The target is a peptidase C39-like domain-containing protein from Deinococcus koreensis: MARARFSAAKRARGRAWARLFDMKRSVVAALLLSPALAACLSRAEAAPPARVTLSGVGHEGQALNNCGPVTAKIILGYYGTRVTQAQAAQALKDDSRDVEVSTQELAAYLERQGLNTVIRYAGTQAQVRALVAAKLPVIVQQRLKVGDNTSHFRTVYAYTPESFTASDSLLGARLTLSESRF

The starting design is a 74-residue minibinder: SEEELEEIMEELEEMLDDPEEAWAAMLALGQMMGRSVFIFEDDDDDDDEDEEDEKENNREFLRDMLKMAMKQQQ

The two are predicted to dock like this:
Amino acid sequence: MARARFSAAKRARGRAWARLFDMKRSVVAALLLSPALAACLSRAEAAPPARVTLSGVGHEGQALNNCGPVTAKIILGYYGTRVTQAQAAQALKDDSRDVEVSTQELAAYLERQGLNTVIRYAGTQAQVRALVAAKLPVIVQQRLKVGDNTSHFRTVYAYTPESFTASDSLLGARLTLSESRF
Amino acid sequence: SEEELEEIMEELEEMLDDPEEAWAAMLALGQMMGRSVFIFEDDDDDDDEDEEDEKENNREFLRDMLKMAMKQQQ
């Protein structure tokens, strides 16, 4: 008795899959969610990958006050668009006074280059891991505490169970960020 | 399309009750976003207190991801 019900329940899940495909004419939303639901229900992919490292995220040391321009160059290079640090700096620093780049200015430049951007204030480690696992490098910004309001950007491109790895134009191509630093 | 967004968000919000389902939703939406980049600023007070504030943060994160994914599909 109980084992027969167990088998029927497993078949019902398989039938739910078929019903999701049968909703093709319904809202695009249902189609967008079908791969997500399949990923949730597929074999043992419920656990996140323990580590992910994206290829194609480069590194370049920055000229003075050029962390924003270098970050833009790195992200655009990942997506196949080549610019130089100088070209990015010229676009981002419309003023010849060499001022620091804001997150809004960086996002606007990247959008002019064809990317979609979102700025959020309170990212979590799980959110960053999900973005990296989806092959999306993540820009993180921190300000320096030593009396200087210089914007400082890093591009997170890898994670392990205990840490993140970022390309940092000042500190190196493989800056390790511990879990507690988030 | 705002109505479509909210209908999808209702289903995604149910997935936020289970961390494994929340992860799967974030991953699936991230794979649909195309050429996109998130920029995280870390300037807020860490006054967050309980799991409901984290759930609200994740809900809004998913909403942003869904908006980007819908743009990419349209």

The binder lays a strand, Val37 to Glu41, between two target strands, pairing through its backbone with Asn116, Val118 and Arg120 on one side and Ile139 and Gln141 on the other. The binder's second helix rests near target Ala130, Ala133 and Ala134, and its third covers target Val118, Arg120 and Gln127. All structures and binding effects described here, however believable, are computed and not measured. Each variant is built on and compared with the best design so far, the incumbent.

The first variant is E11I/A24S/I39K/F61L. Binder Glu11 and Ala24 have no steady contacts, Ile39 packs against target Thr103, Leu106, Ala107, Ile119 and Ile139, and Phe61 covers target Arg120, Gln127 and Leu131. The model predicts impaired binding. The pose shifts, and Lys39 hydrogen-bonds to target Thr103 and Gln141 but leaves Leu106, Ala107 and Ile119, while Leu61 loses target Leu131. Lost hydrophobic packing probably outweighs the new bonds.

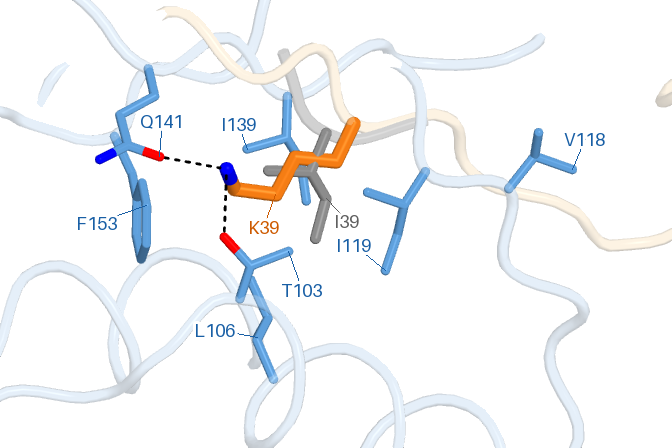
I39K near target Thr103, Leu106 and Gln141, with the old side chain gray, the new one orange and target residues blue. Only one of the repeated predictions is pictured each time, with dashes for its possible hydrogen bonds; a bond that most other predictions lack is treated as absent in the text.

In L27Y/D43G/D44V, binder Leu27 starts against target Ala133 and Ala134, Asp43 grazes target Tyr121, and Asp44 has no steady partner. Think of this variant as a predicted upgrade; it becomes the incumbent. Tyr27 keeps both contacts, Gly43 pairs with the backbone of target Gln141, and Val44 settles among target Thr124, Gln125, Val128, Val140 and Phe182. Glycine's flexibility may let the loop bring valine into this largely hydrophobic pocket.

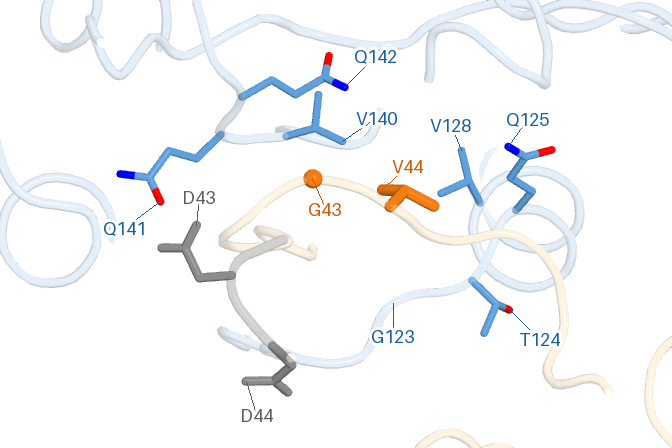
D44V and D43G near target Val128, Val140 and Gln141, with the old binder laid onto the new pose.

A28Q/E41P/E60R/F61Y changes binder Ala28, on target Cys40 and Leu41; Glu41, hydrogen-bonded to target Thr103 and the Arg120 backbone; Glu60, grazing target Arg120; and Phe61, which packs on that arginine. For this variant, predicted affinity declines. The pose shifts and Pro41 loses both bonds, having neither a polar side chain nor a backbone NH. Arg60 brings like charge near target Arg120, and Tyr61 no longer packs there. Any of these could contribute.

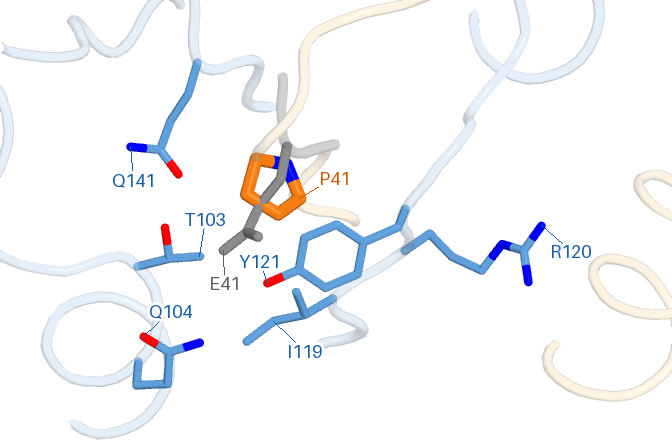
E41P near target Thr103, Ile119 and Arg120.

W23K/A28G/V44G replaces binder Trp23, on target Pro48, Ala130 and Ala133; Ala28, on target Cys40 and Leu41; and Val44, in its pocket. With these swaps in place, the binder is expected to bind worse. Lys23 and Gly28 scarcely reach the target, Gly44 has no steady contact, and the pose shifts. Stripping nonpolar surface from all three sites is the likely cost.

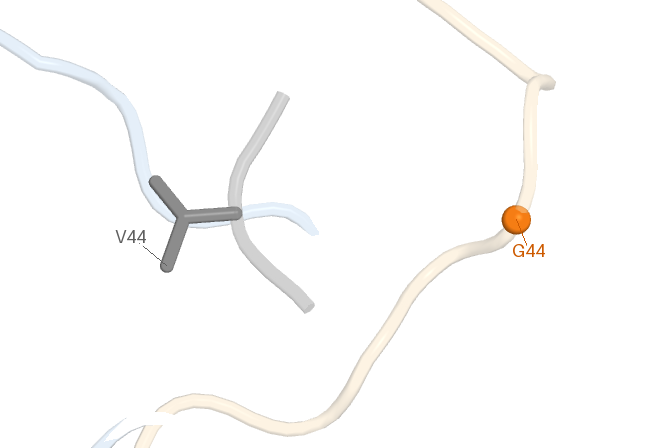
V44G, with the old binder laid onto the new pose and no target residue close enough to draw.

E11Q/D64Q alters binder Glu11, still unpartnered, and Asp64, which packs on target Val118 and forms a salt bridge with Arg120. The predicted result is an improvement, and both swaps are kept. Gln11 remains free, while Gln64 keeps the packing and hydrogen-bonds to the same arginine. The salt bridge thus appears dispensable, though these contacts do not clearly explain the gain.

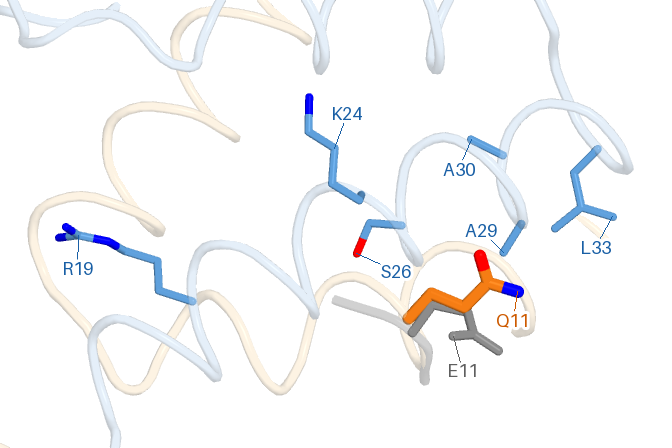
E11Q near target Arg19, Ala29 and Leu33.

In E21Y/W23E/M26E/E41S, binder Glu21 starts without a steady contact, Trp23 lies on target Pro48, Pro49, Ala130 and Ala133, Met26 on target Gln127 and Ala130, and Glu41 bonds to target Thr103. The model predicts severely impaired binding. Glu23 retains only target Pro48, Glu26 hardly touches, and Ser41 trades target Thr103 for Gln141. Carboxylates probably suit the proline- and alanine-rich surface poorly, despite Tyr21 gaining target Ala44.

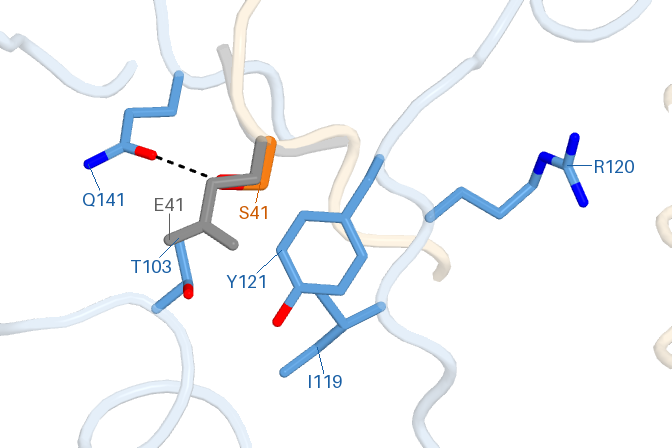
E41S near target Thr103, Tyr121 and Gln141.

L12S/F40W changes binder Leu12, which has no steady contact, and Phe40, enclosed by target Arg120, Gly123, Gln127, Val128, Leu131, Val138 and Val140. Think of this pair as a large predicted downgrade. Trp40 keeps its backbone pairing but loses target Val128, and the pose shifts. The indole may be too bulky, although Ser12, also without contacts, could weaken the binder's own fold.

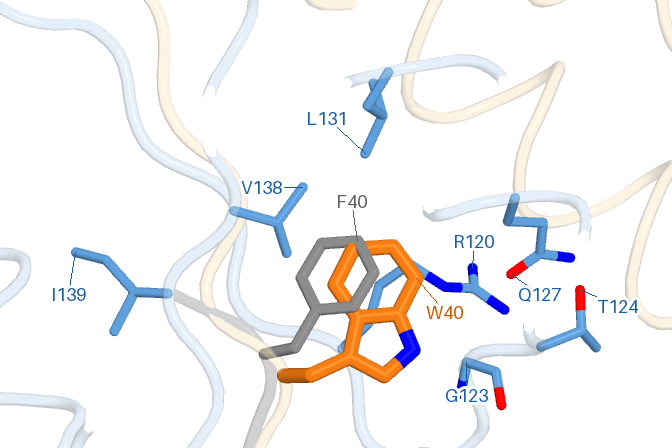
F40W near target Arg120, Leu131 and Val138.

Q11F/F61S replaces the unpartnered binder Gln11 along with Phe61, which covers target Arg120, Gln127 and Leu131. For this variant, computed affinity declines. Phe11 gains a broad patch including target Ala16, Leu20, Met23 and Leu37, while Ser61 hydrogen-bonds to target Arg120 and Gln127 but loses Leu131. New peripheral packing apparently cannot replace an aromatic ring near the central strand.

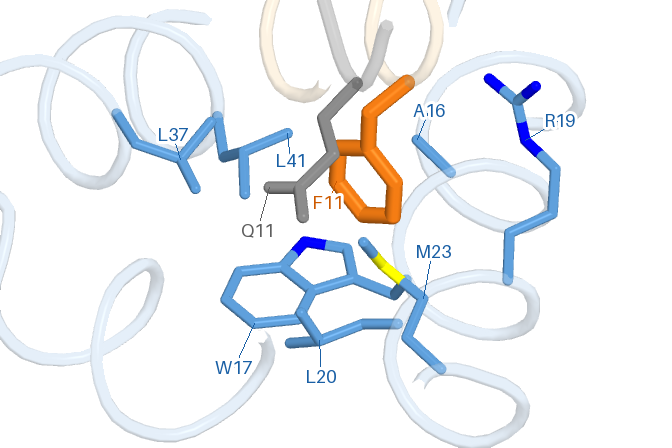
Q11F near target Ala16, Leu20, Met23 and Leu37.

In F38L/D42E/D47N, binder Phe38 starts on target Val118, Arg120 and Leu131, Asp42 touches target Tyr121 and pairs with Gln141, and Asp47 brushes target Thr124 to Ala126. With these swaps, the binder is expected to bind worse. Leu38 exchanges target Arg120 for Leu136, Glu42 adds a bond to target Gln141, and Asn47 loses contact. Leucine may fill the space less well, but the cause is uncertain.

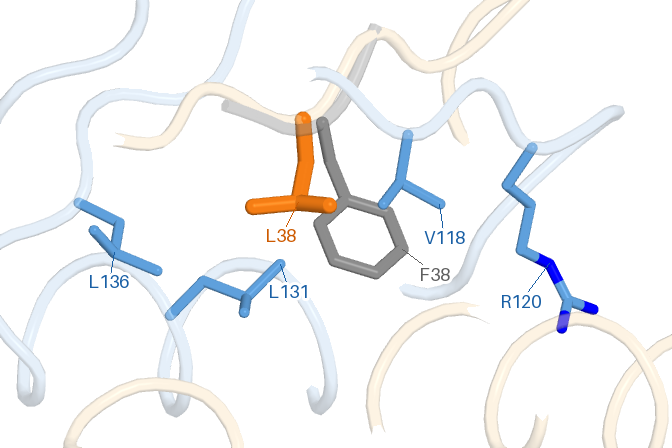
F38L near target Val118, Arg120, Leu131 and Leu136.

M26F/M33Q/I39D alters binder Met26, on target Gln127 and Ala130; Met33, on target Leu136; and Ile39, in its hydrophobic pocket. The prediction is a setback. Gln33 keeps its contact, Phe26 only skims its neighbours, and Asp39 loses target Leu106, Ala107 and Ile119. As with lysine, a charged side chain seems ill suited to this pocket.

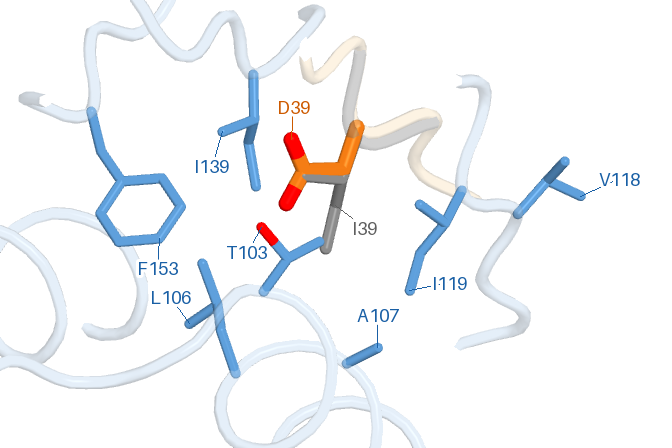
I39D near target Thr103, Leu106, Ala107 and Ile139.

G43T/F61L changes binder Gly43, paired with the backbone of target Gln141, and Phe61, on target Arg120, Gln127 and Leu131. The model predicts greatly impaired binding. Thr43 loses the pairing, the loop bonds to target Gly123 instead, and Leu61 again misses target Leu131. The loop may need a backbone shape that β-branched threonine resists, though the two effects cannot be separated.

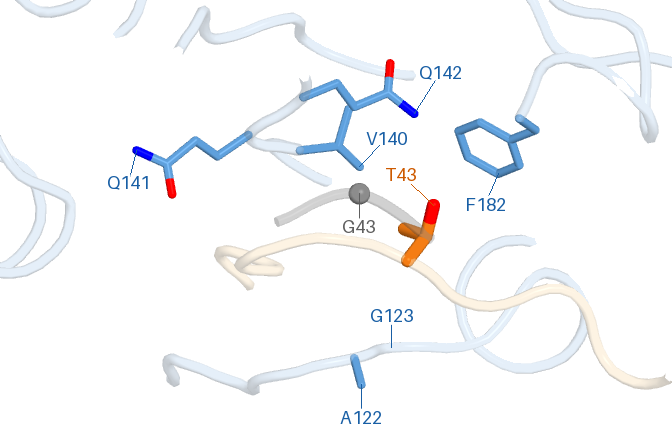
G43T near target Gly123, Val140 and Gln141.

D18P/E20Q replaces binder Asp18 and Glu20, neither in steady contact with the target. Think of it as a predicted downgrade. Pro18 remains free, Gln20 just brushes target Glu45 to Ala47, and binder Ile8 loses target Leu33. The contacts explain little; proline may alter the turn between the binder's first two helices.

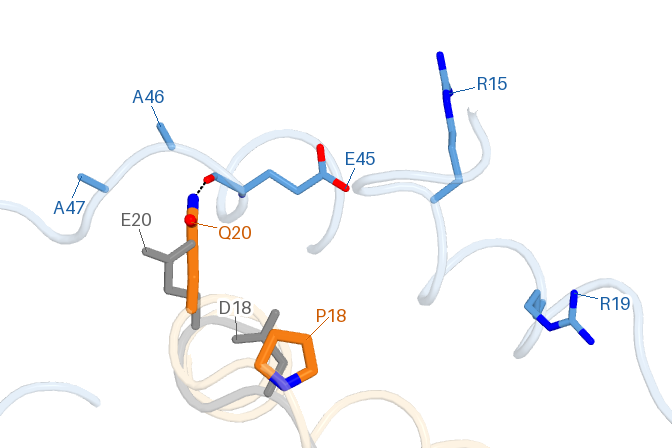
E20Q and D18P near target Arg15, Arg19 and Glu45.

D18Q/Q64Y changes the same free Asp18 and binder Gln64, which packs on target Val118 and hydrogen-bonds to Arg120. For this variant, predicted affinity declines. Gln18 finds no partner, and Tyr64 packs on both target residues without the hydrogen bond. A polar link to the arginine may be worth more than added bulk.

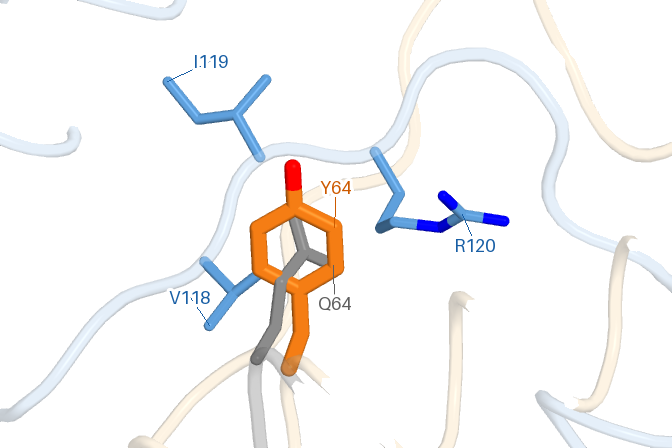
Q64Y near target Val118, Ile119 and Arg120.

In V37G/D42G/D46E/E54R, binder Val37 starts on target Ile75, Thr117 and Ile139, Asp42 touches target Tyr121 and pairs with Gln141, Asp46 grazes target Gln125, and Glu54 is unpartnered. With these swaps, the binder is expected to bind better, and all are carried forward. Gly37 loses the packing but keeps its backbone pairing, Gly42 bonds further to target Gln141, and Glu46 and Arg54 add little contact. The glycines may let the strand settle, but the reason is unclear, since Glu42 gained a similar bond in a losing variant.

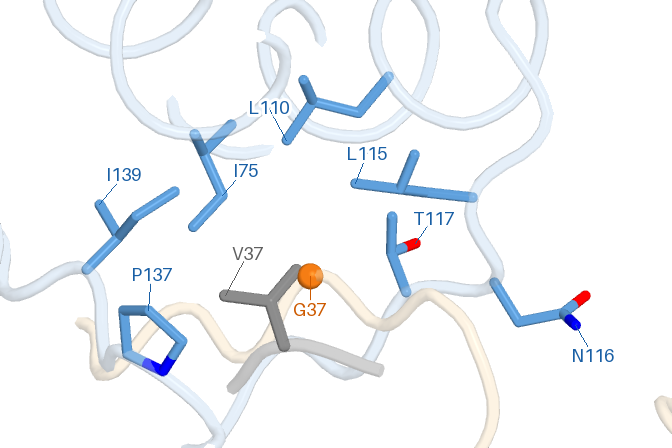
V37G near target Ile75, Thr117 and Ile139.

A25V/I39L/K71L alters binder Ala25, grazing target Leu41; Ile39, on target Thr103, Leu106, Ala107 and Ile139; and Lys71, grazing target Glu111 and Asn116. The prediction is a major setback. Val25 still only grazes, Leu71 loses contact, and Leu39 keeps its neighbours and adds target Thr117, while binder Gly42 loses its pairing with target Gln141. These changes hardly explain so large a drop, though β-branched isoleucine generally favors a strand more than leucine does.

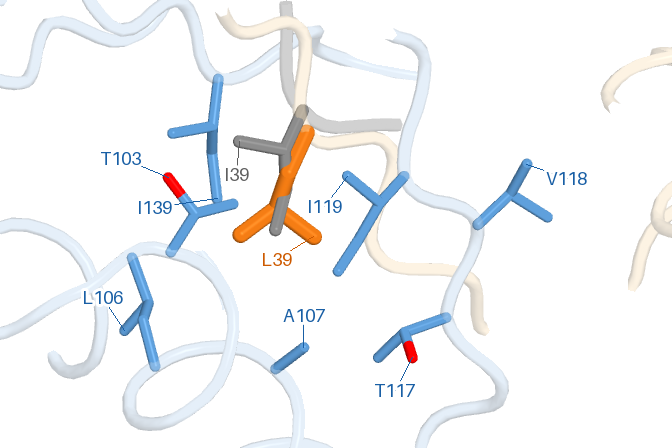
I39L near target Thr103, Leu106, Thr117 and Ile139.

A24E/G30A/S36V changes binder Ala24, on target Ala44; Gly30, barely reaching target Ala134 and Leu136; and Ser36, whose backbone bonds to target Tyr79. The model predicts improved binding, making this the incumbent. Glu24 forms a salt bridge with target Arg13, Ala30 packs on target Leu131, and Val36 keeps the backbone bond while packing on target Thr117. Each could help, and alanine may also steady the helix.

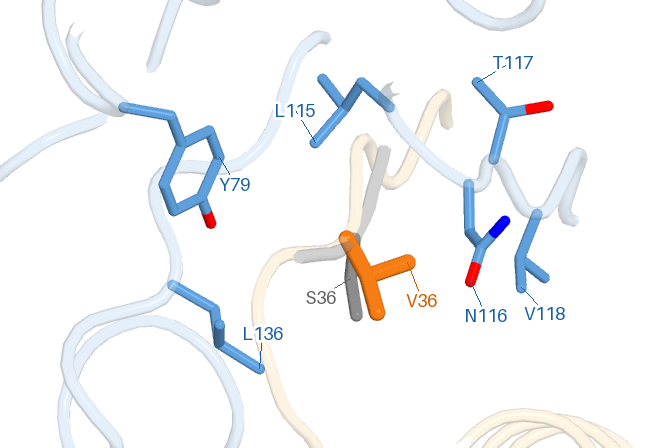
S36V near target Tyr79, Asn116 and Thr117.

V36A/F40W/E41V replaces binder Val36, on target Thr117; Phe40, in its enclosed pocket; and Glu41, bonded to target Thr103. Think of this variant as a steep predicted downgrade. Ala36 loses target Thr117, Trp40 loses target Gln127, and Val41 cannot make the side-chain hydrogen bond. Both variants carrying Trp40 fare much worse, suggesting a size limit, although neither isolates it.

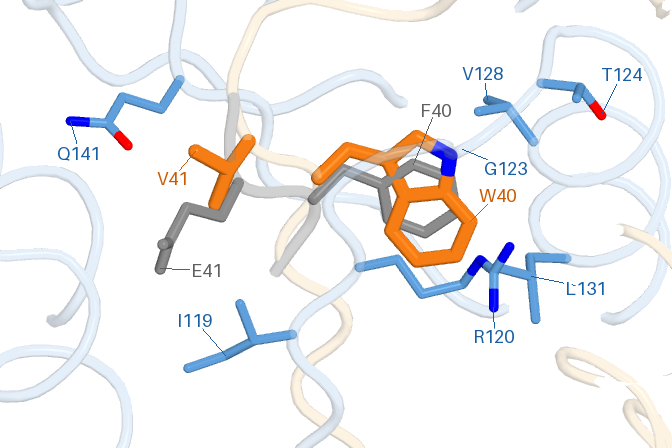
F40W and E41V near target Arg120, Val128, Leu131 and Gln141.

The best design carries E11Q/A24E/L27Y/G30A/S36V/V37G/D42G/D43G/D44V/D46E/E54R/D64Q. It is predicted to bind far better than the start, with a confidently modelled interface: SEEELEEIMEQLEEMLDDPEEAWEAMYALAQMMGRVGFIFEGGVDEDDEDEEDRKENNREFLRQMLKMAMKQQQ

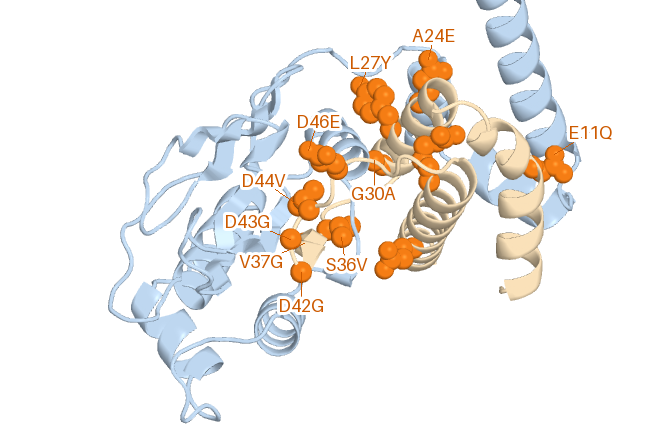
The final complex, with the target pale blue, the binder pale orange and side chains that differ from the start as orange spheres.

Because the swaps came in groups, preferences at single positions remain inferences. The predictions favor a binder strand paired on both edges, with Phe38 on target Val118 and Leu131, Ile39 against target Leu106 and Ala107, Phe40 among target Val128, Leu131 and Val138, and Glu41 bonded to target Thr103. Beyond it, they favor flexible glycines at binder positions 42 and 43, leading to Val44 beside target Val140 and Phe182.

On the binder's helices, the favored side chains are aromatic at 23 and 27, over the target's prolines and alanines, phenylalanine at 61, and polar glutamine at 64, facing target Arg120. Small nonpolar residues at binder positions 30 and 36 and an acid at 24, near target Arg13, may add support. The predictions argue against charge at binder positions 23, 26 and 39, even leucine at 39, tryptophan at 40, proline at 41, threonine at 43, and shrinking Val44 or Phe61.